# Mutating a minibinder against a bacterial DNA polymerase

The target is a bacterial DNA-directed DNA polymerase, possibly a single domain of it.

Target sequence: MEAATKHRVILHLDMDAFYASVEQRDHPELRGMPVIVGSPPTQRGVVAAASYEARRFGVRSAMPSVTAGRLCPAGVFVRPRMEAYQAESRAIMAVVRALAGERIQQVSVDEAYVDVTESRPFGTADEALEAALPLTRSLKLTIRERRGLSASIGVASNKLLAKLASDFEKPDGLTLIR

Starting binder sequence: GVEAQKKANTAEMKDLLNQMLELKAHPDKISDDTKDLLGGLTQKNVENFAKQFKTYTVEQQEKMLGIQRKELAKARQ

This is the structural model for those sequences.
Amino acid sequence: MEAATKHRVILHLDMDAFYASVEQRDHPELRGMPVIVGSPPTQRGVVAAASYEARRFGVRSAMPSVTAGRLCPAGVFVRPRMEAYQAESRAIMAVVRALAGERIQQVSVDEAYVDVTESRPFGTADEALEAALPLTRSLKLTIRERRGLSASIGVASNKLLAKLASDFEKPDGLTLIR
Amino acid sequence: GVEAQKKANTAEMKDLLNQMLELKAHPDKISDDTKDLLGGLTQKNVENFAKQFKTYTVEQQEKMLGIQRKELAKARQ
Repeated sequence: MEAATKHRVILHLDMDAFYASVEQRDHPELRGMPVIVGSPPTQRGVVAAASYEARRFGVRSAMPSVTAGRLCPAGVFVRPRMEAYQAESRAIMAVVRALAGERIQQVSVDEAYVDVTESRPFGTADEALEAALPLTRSLKLTIRERRGLSASIGVASNKLLAKLASDFEKPDGLTLIR
Repeated sequence: GVEAQKKANTAEMKDLLNQMLELKAHPDKISDDTKDLLGGLTQKNVENFAKQFKTYTVEQQEKMLGIQRKELAKARQ
């Protein structure tokens, strides 16, 4: 029945520099520093995440730690705390469930799609998308207030465009694609 | 110049998204995860997004192109 079909509204939530931001939250002396989560630069291994300060030097995920150390000599290397990141991810998903409902597809520790179609008013497709903006702002605010972390969120009518939207402005972005 | 680069970037984004629509049209050749990702993508979405994409900076456009190239490559696996 065509009248029963709502316009889809998909959020894509992507935590900003997740591992590094957790380390900077938990270790205030690292805030403002180029933090590199991964193997030390004296060992074989790769960067798992880099703070935005480190990214200014060209450090990127999946880069060899040796290369990251050369690019960013002042970089502070921290080994991953995977259990802490997984626990943080669960806490973030609990915020998402509380505010946006249960239709969540988590694709990694720091990324999820949220289908909020059923909670949007009927109207045009654009009206449905725009009606999700207050919720999206509330998600970002609540995650920051309760967890001390920022997320970039994309809003679109499908998963592919929502994912692209979340990358439009990072960190701390909110982007709607019509 | 900047405007020529934006035109080229917009054409590439449209092409990448049209290739996604082509994959969607042949669901027997893609994974269930890719079918799910492409659910809801339409020709109208692509045309509307292209208009919005043109207003982005060159830096933003090139970042998004990089992401979309990776998504297309992954979808073809």

All structures and outcomes described here were computed, and none was measured.

## Step 1: Serine in place of Leu41

The binder's loop residue Leu41, which lay against the target's Asn158, Leu160 and Leu161, was changed to serine. The predicted outcome for binding was a decline. Serine hydrogen-bonded to Asn158 but reached neither leucine, suggesting that a polar bond was a poor exchange for nonpolar cover. The mutation was dropped.

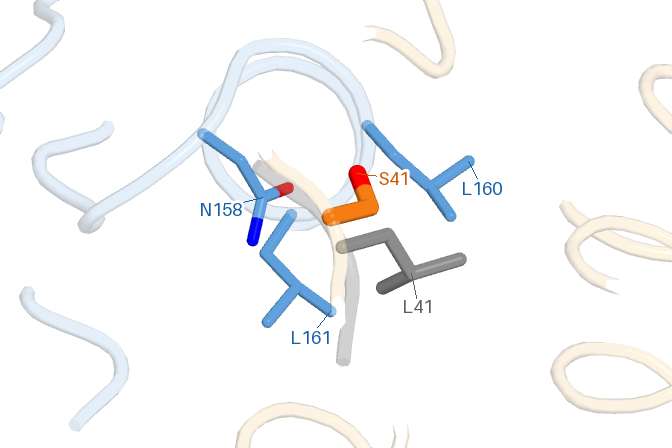
Serine in place of Leu41 near Asn158, Leu160 and Leu161, with the old side chain gray, the new one orange and target residues blue. Only one of the repeated predictions is pictured each time, with dashes for its possible hydrogen bonds; a bond that most other predictions lack is treated as absent in the text.

## Step 2: Proline in place of Gly40

The binder's Gly40, in the same loop, only grazed the target's Arg8 and Asn158. The modelled effect of proline here was strongly negative. Proline rested against both residues, but the backbone of the neighbouring Gly39 lost its hydrogen bond to Arg8. The rigid ring probably restricted a loop shape that glycine allowed, and glycine stayed.

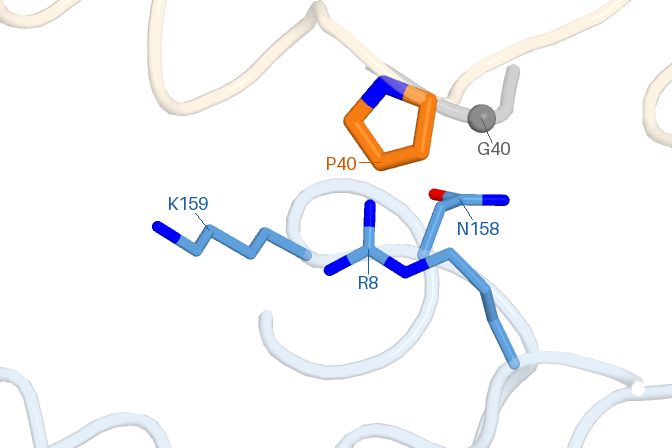
Proline in place of Gly40, with the target's Arg8, Asn158 and Lys159.

## Step 3: Tryptophan in place of Asn45

In the binder's third helix, Asn45 hydrogen-bonded to the target's Asn158 and touched Leu161. With tryptophan, predicted binding deteriorated sharply, and the mutation was discarded.

Tryptophan contacted Leu161, Ile177 and Arg178 and bonded to the Arg178 backbone, but the Asn158 bond disappeared. The binder's Leu41 and Phe49 also left Leu161, and its Gln52 lost a bond to the target's Leu176 backbone. The bulky ring seemed to gain contacts at its neighbours' expense.

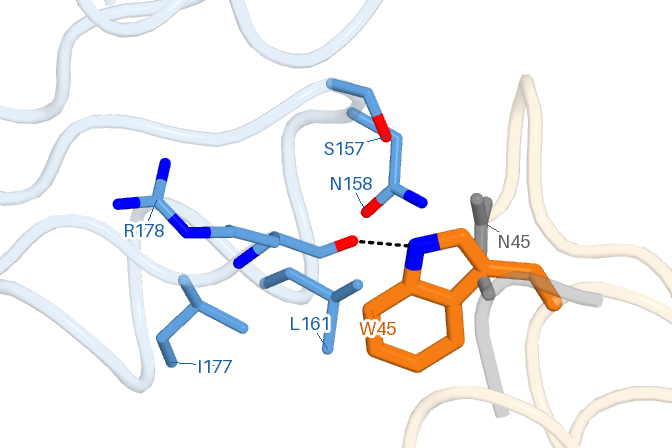
Tryptophan in place of Asn45, with the target's Ser157, Asn158, Leu161, Ile177 and Arg178.

## Step 4: Lysine in place of Leu17

Lysine replaced the binder's Leu17, a first-helix residue that brushed the target's Leu160 and Leu161. The computed outcome was a steep decline, so leucine remained. Lysine made only faint contact with those leucines and Leu164, while the binder's Asn45 lost its bond to Asn158. A charge in these nonpolar surroundings may have unsettled the binder's own packing.

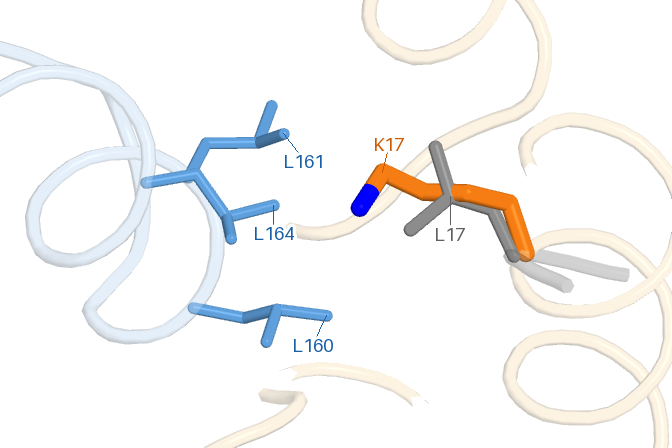
Lysine in place of Leu17, with the target's Leu160, Leu161 and Leu164.

## Step 5: Isoleucine in place of Leu37

Leu37, in the binder's second helix, sat against the target's Lys159 and Leu160. The predicted effect of isoleucine was essentially neutral. It kept those contacts, reached Tyr113 and formed a backbone-to-backbone hydrogen bond with Leu160. Either aliphatic shape apparently served, and the baseline was unchanged.

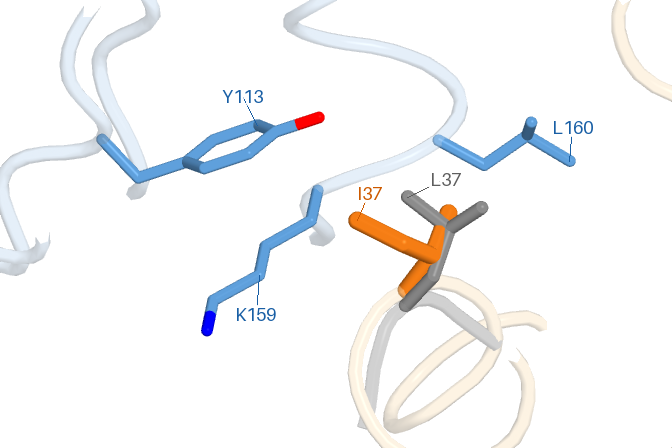
Isoleucine in place of Leu37, with the target's Tyr113, Lys159 and Leu160.

## Step 6: Phenylalanine in place of Leu41

The binder's Leu41, resting on the target's Asn158, Leu160 and Leu161, was exchanged for phenylalanine. Modelled binding improved, and this design became the baseline. The ring touched the same residues, so no new partner explained the gain. Taken with the serine result, this suggested that broader nonpolar coverage suited the patch.

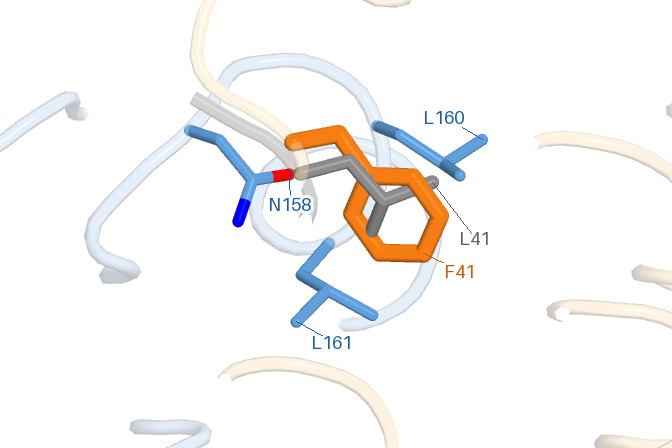
Phenylalanine in place of Leu41, with the target's Asn158, Leu160 and Leu161.

## Step 7: Histidine in place of Leu38

Histidine was substituted for the binder's Leu38, which skimmed the target's Leu160 from the second helix. The predicted outcome was a large decline, and the mutation was rejected. Histidine found no lasting target contact, and the binder's Asp36 lost its salt bridge to Lys159. The polar ring may have fitted poorly within the binder, though the contacts left the cause uncertain.

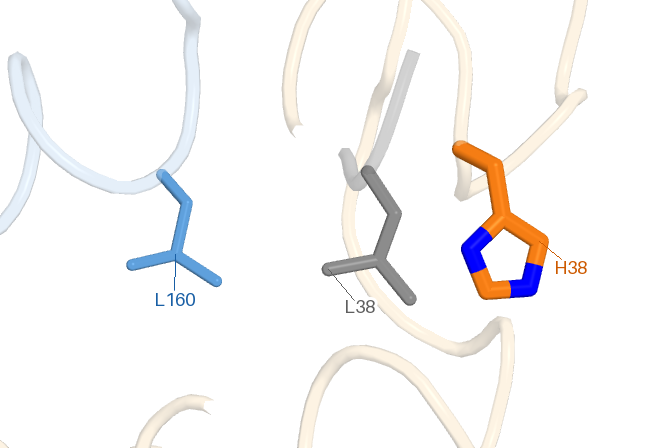
Histidine in place of Leu38, with the target's Leu160.

## Step 8: Asparagine in place of Asp36

Asp36, also in the binder's second helix, hydrogen-bonded to the target's Gln105 and lay against Lys159 in a salt bridge. The computed effect of asparagine was about neutral. The amide hydrogen-bonded to both partners, suggesting that the negative charge was dispensable. The baseline kept aspartate.

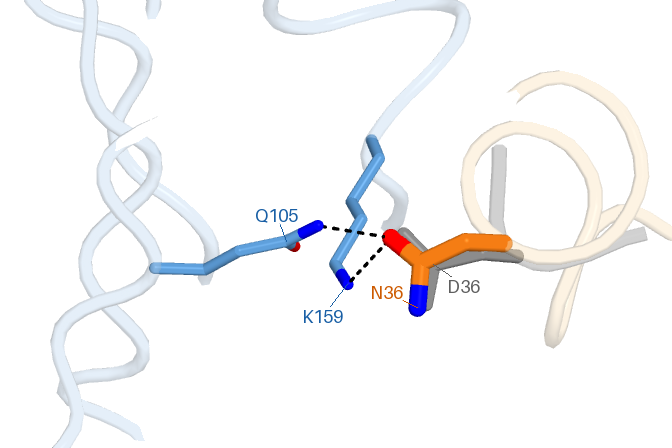
Asparagine in place of Asp36, with the target's Gln105 and Lys159.

## Step 9: Lysine in place of Asp36

Lysine reversed the charge of the binder's Asp36, the partner of the target's Gln105 and Lys159. Predicted binding held roughly steady, and the mutation was not adopted. Lysine scarcely reached either residue, so these polar links probably contributed little overall. Their loss may have been offset by the side chain's exposure to water.

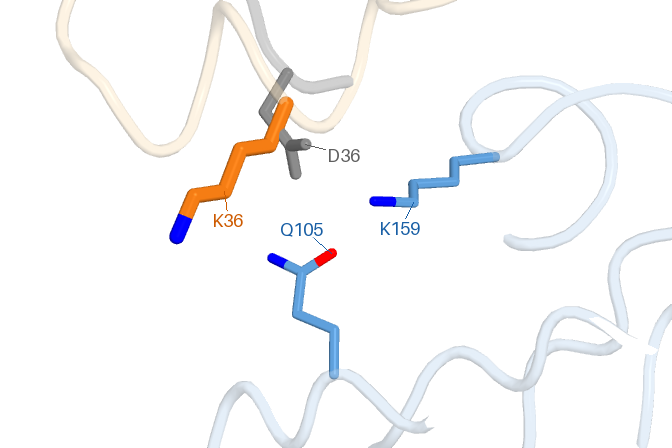
Lysine in place of Asp36, with the target's Gln105 and Lys159.

## Step 10: Proline in place of Gly40

Proline was tried again at the binder's Gly40, now beside Phe41 and still only grazing the target's Arg8 and Asn158. The modelled outcome was a decline, so glycine stayed. Proline touched those residues just as lightly, but the binder's Asn45 lost its hydrogen bonds to Ser157 and Asn158. In both backgrounds, stiffening the loop appeared to disturb nearby bonds.

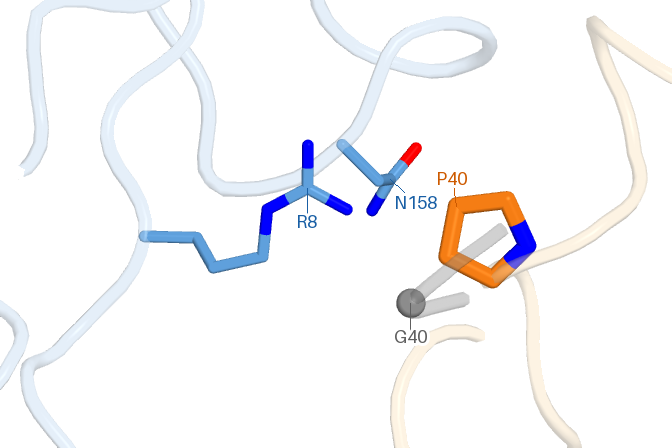
Proline in place of Gly40, with the target's Arg8 and Asn158.

## Step 11: Arginine in place of Gln68

Gln68, in the binder's fourth helix, made glancing contact with the target's Leu160 and Leu164. The predicted effect of arginine was strongly negative, and it was discarded.

Arginine touched Leu164 and formed a salt bridge with Asp167, but it also came close to the positive Lys163. The whole binder shifted, gaining some contacts while losing hydrogen bonds to the target's Gln105, Ser157 and Leu176. Charge repulsion and this displacement likely outweighed the salt bridge.

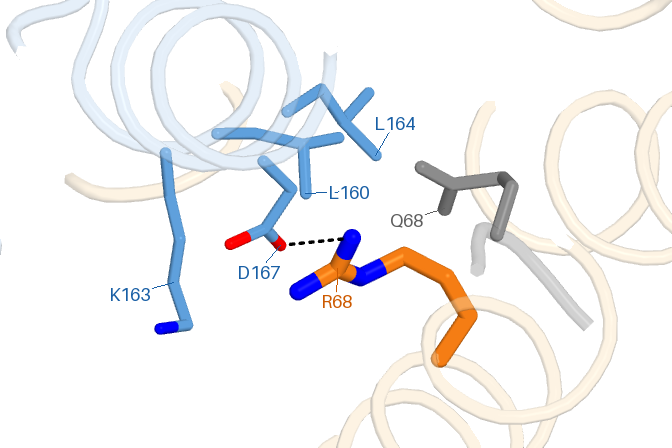
Arginine in place of Gln68, with the target's Leu160, Lys163, Leu164 and Asp167.

## Step 12: Isoleucine in place of Lys63

The binder's Lys63, in the fourth helix, hydrogen-bonded to the backbone of the target's Phe168. With isoleucine, computed binding held about level. The new side chain merely brushed Phe168, implying that the hydrogen bond was not essential. The baseline retained lysine.

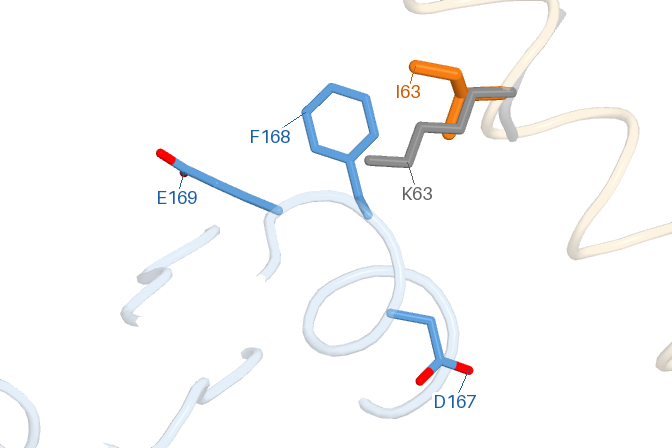
Isoleucine in place of Lys63, with the target's Asp167, Phe168 and Glu169.

## Step 13: Methionine in place of Gln68

Methionine replaced the binder's Gln68, which lightly touched the target's Leu160 and Leu164. The predicted outcome was an improvement, and this design became the baseline.

Methionine settled against Leu164. The binder's Ile67 gained contact with Phe168 and its Glu71 with Leu164, although Phe49 withdrew from Leu164. A flexible nonpolar chain plausibly covered this leucine without the charge conflict that arginine brought.

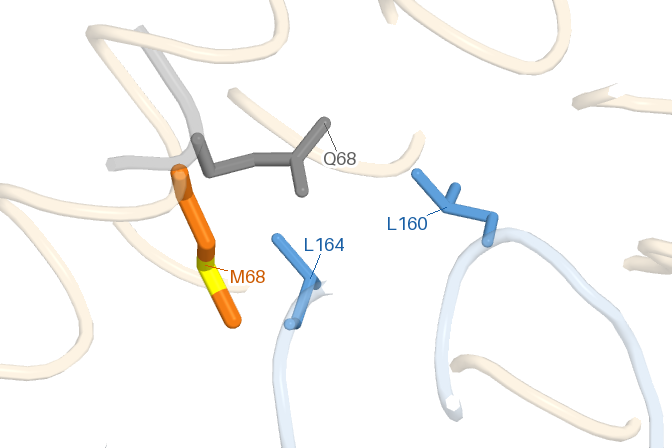
Methionine in place of Gln68, with the target's Leu160 and Leu164.

## Step 14: Valine in place of Leu38

The binder's Leu38 now rested against the target's Leu160. The modelled effect of valine was roughly neutral, and leucine remained. Valine had no persistent target contact, while the binder's Leu37 reached Lys163. Since histidine also lacked contact yet fared far worse, aliphatic character seemed to matter more here than touching the target.

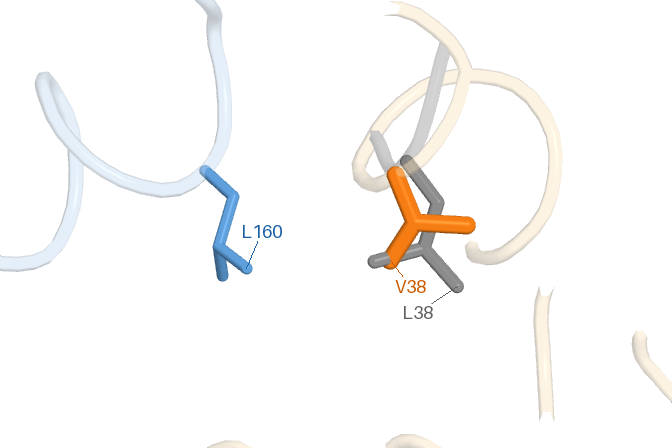
Valine in place of Leu38, with the target's Leu160.

## Step 15: Asparagine in place of Asp36

Asparagine was retested at the binder's Asp36, which still bonded to the target's Gln105 and paired with Lys159. Predicted binding again held steady. The amide hydrogen-bonded to both, reinforcing the inference that the salt bridge was optional. Aspartate stayed.

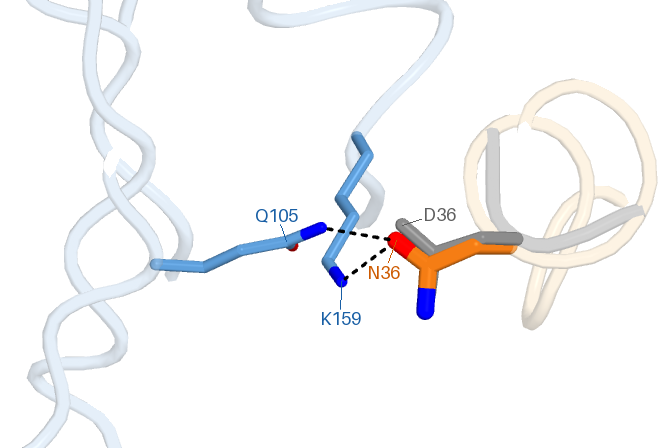
Asparagine in place of Asp36, with the target's Gln105 and Lys159.

## Step 16: Leucine in place of Ile67

Leucine replaced the binder's Ile67, a fourth-helix residue lying against the target's Leu164, Asp167 and Phe168. The computed outcome was little change, and the baseline stood. Leucine kept Asp167 and Phe168 but lost Leu164, perhaps tolerably because the binder's Met68 lay alongside to cover it.

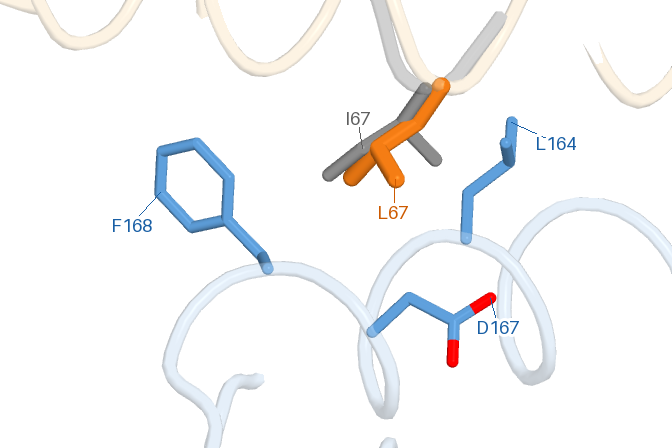
Leucine in place of Ile67, with the target's Leu164, Asp167 and Phe168.

## The resulting design

The best design carried phenylalanine in place of Leu41 and methionine in place of Gln68. It was predicted to bind far better than the starting design, and its interface was modelled with confidence.

Final binder sequence: GVEAQKKANTAEMKDLLNQMLELKAHPDKISDDTKDLLGGFTQKNVENFAKQFKTYTVEQQEKMLGIMRKELAKARQ

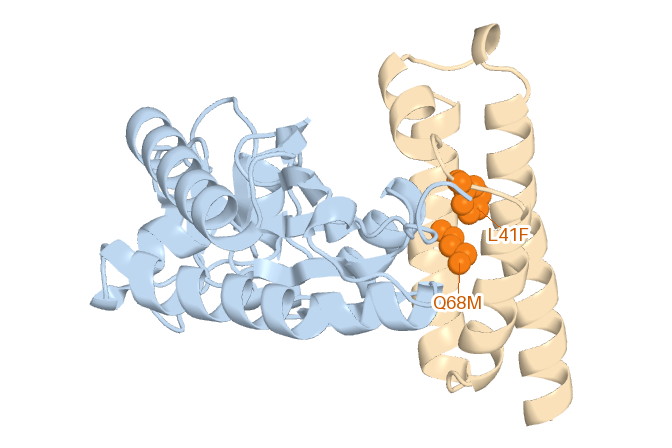
The final complex, with the target pale blue, the binder pale orange and the side chains that differ from the start as orange spheres.

## What the predictions favored

The predictions favored nonpolar cover for the target's Leu160, Leu161, Leu164 and Phe168. On the binder, this meant a large hydrophobic side chain at position 41, where phenylalanine did best, and a flexible, uncharged one such as methionine at 68. Aliphatic residues suited 17, 37, 38 and 67. Met20 on the target's Leu160, Phe49 on Ile177, and Tyr56, Gln60 and Met64 on Phe168 added further packing, though these binder positions were never varied.

Among polar contacts, the predictions favored preserving the binder's Asn45, whose bond to the target's Asn158 vanished in several declines. The binder's Gln52, also untested, bonded to the backbone of Leu176 and Arg178. The charges at binder positions 36 and 63 appeared dispensable.

The choices to avoid, by these predictions, were proline at 40, serine at 41, tryptophan at 45, histidine at 38 and a positive charge at 17 or 68. A new hydrogen bond or salt bridge did not pay when it came with lost nonpolar cover or displaced neighbours.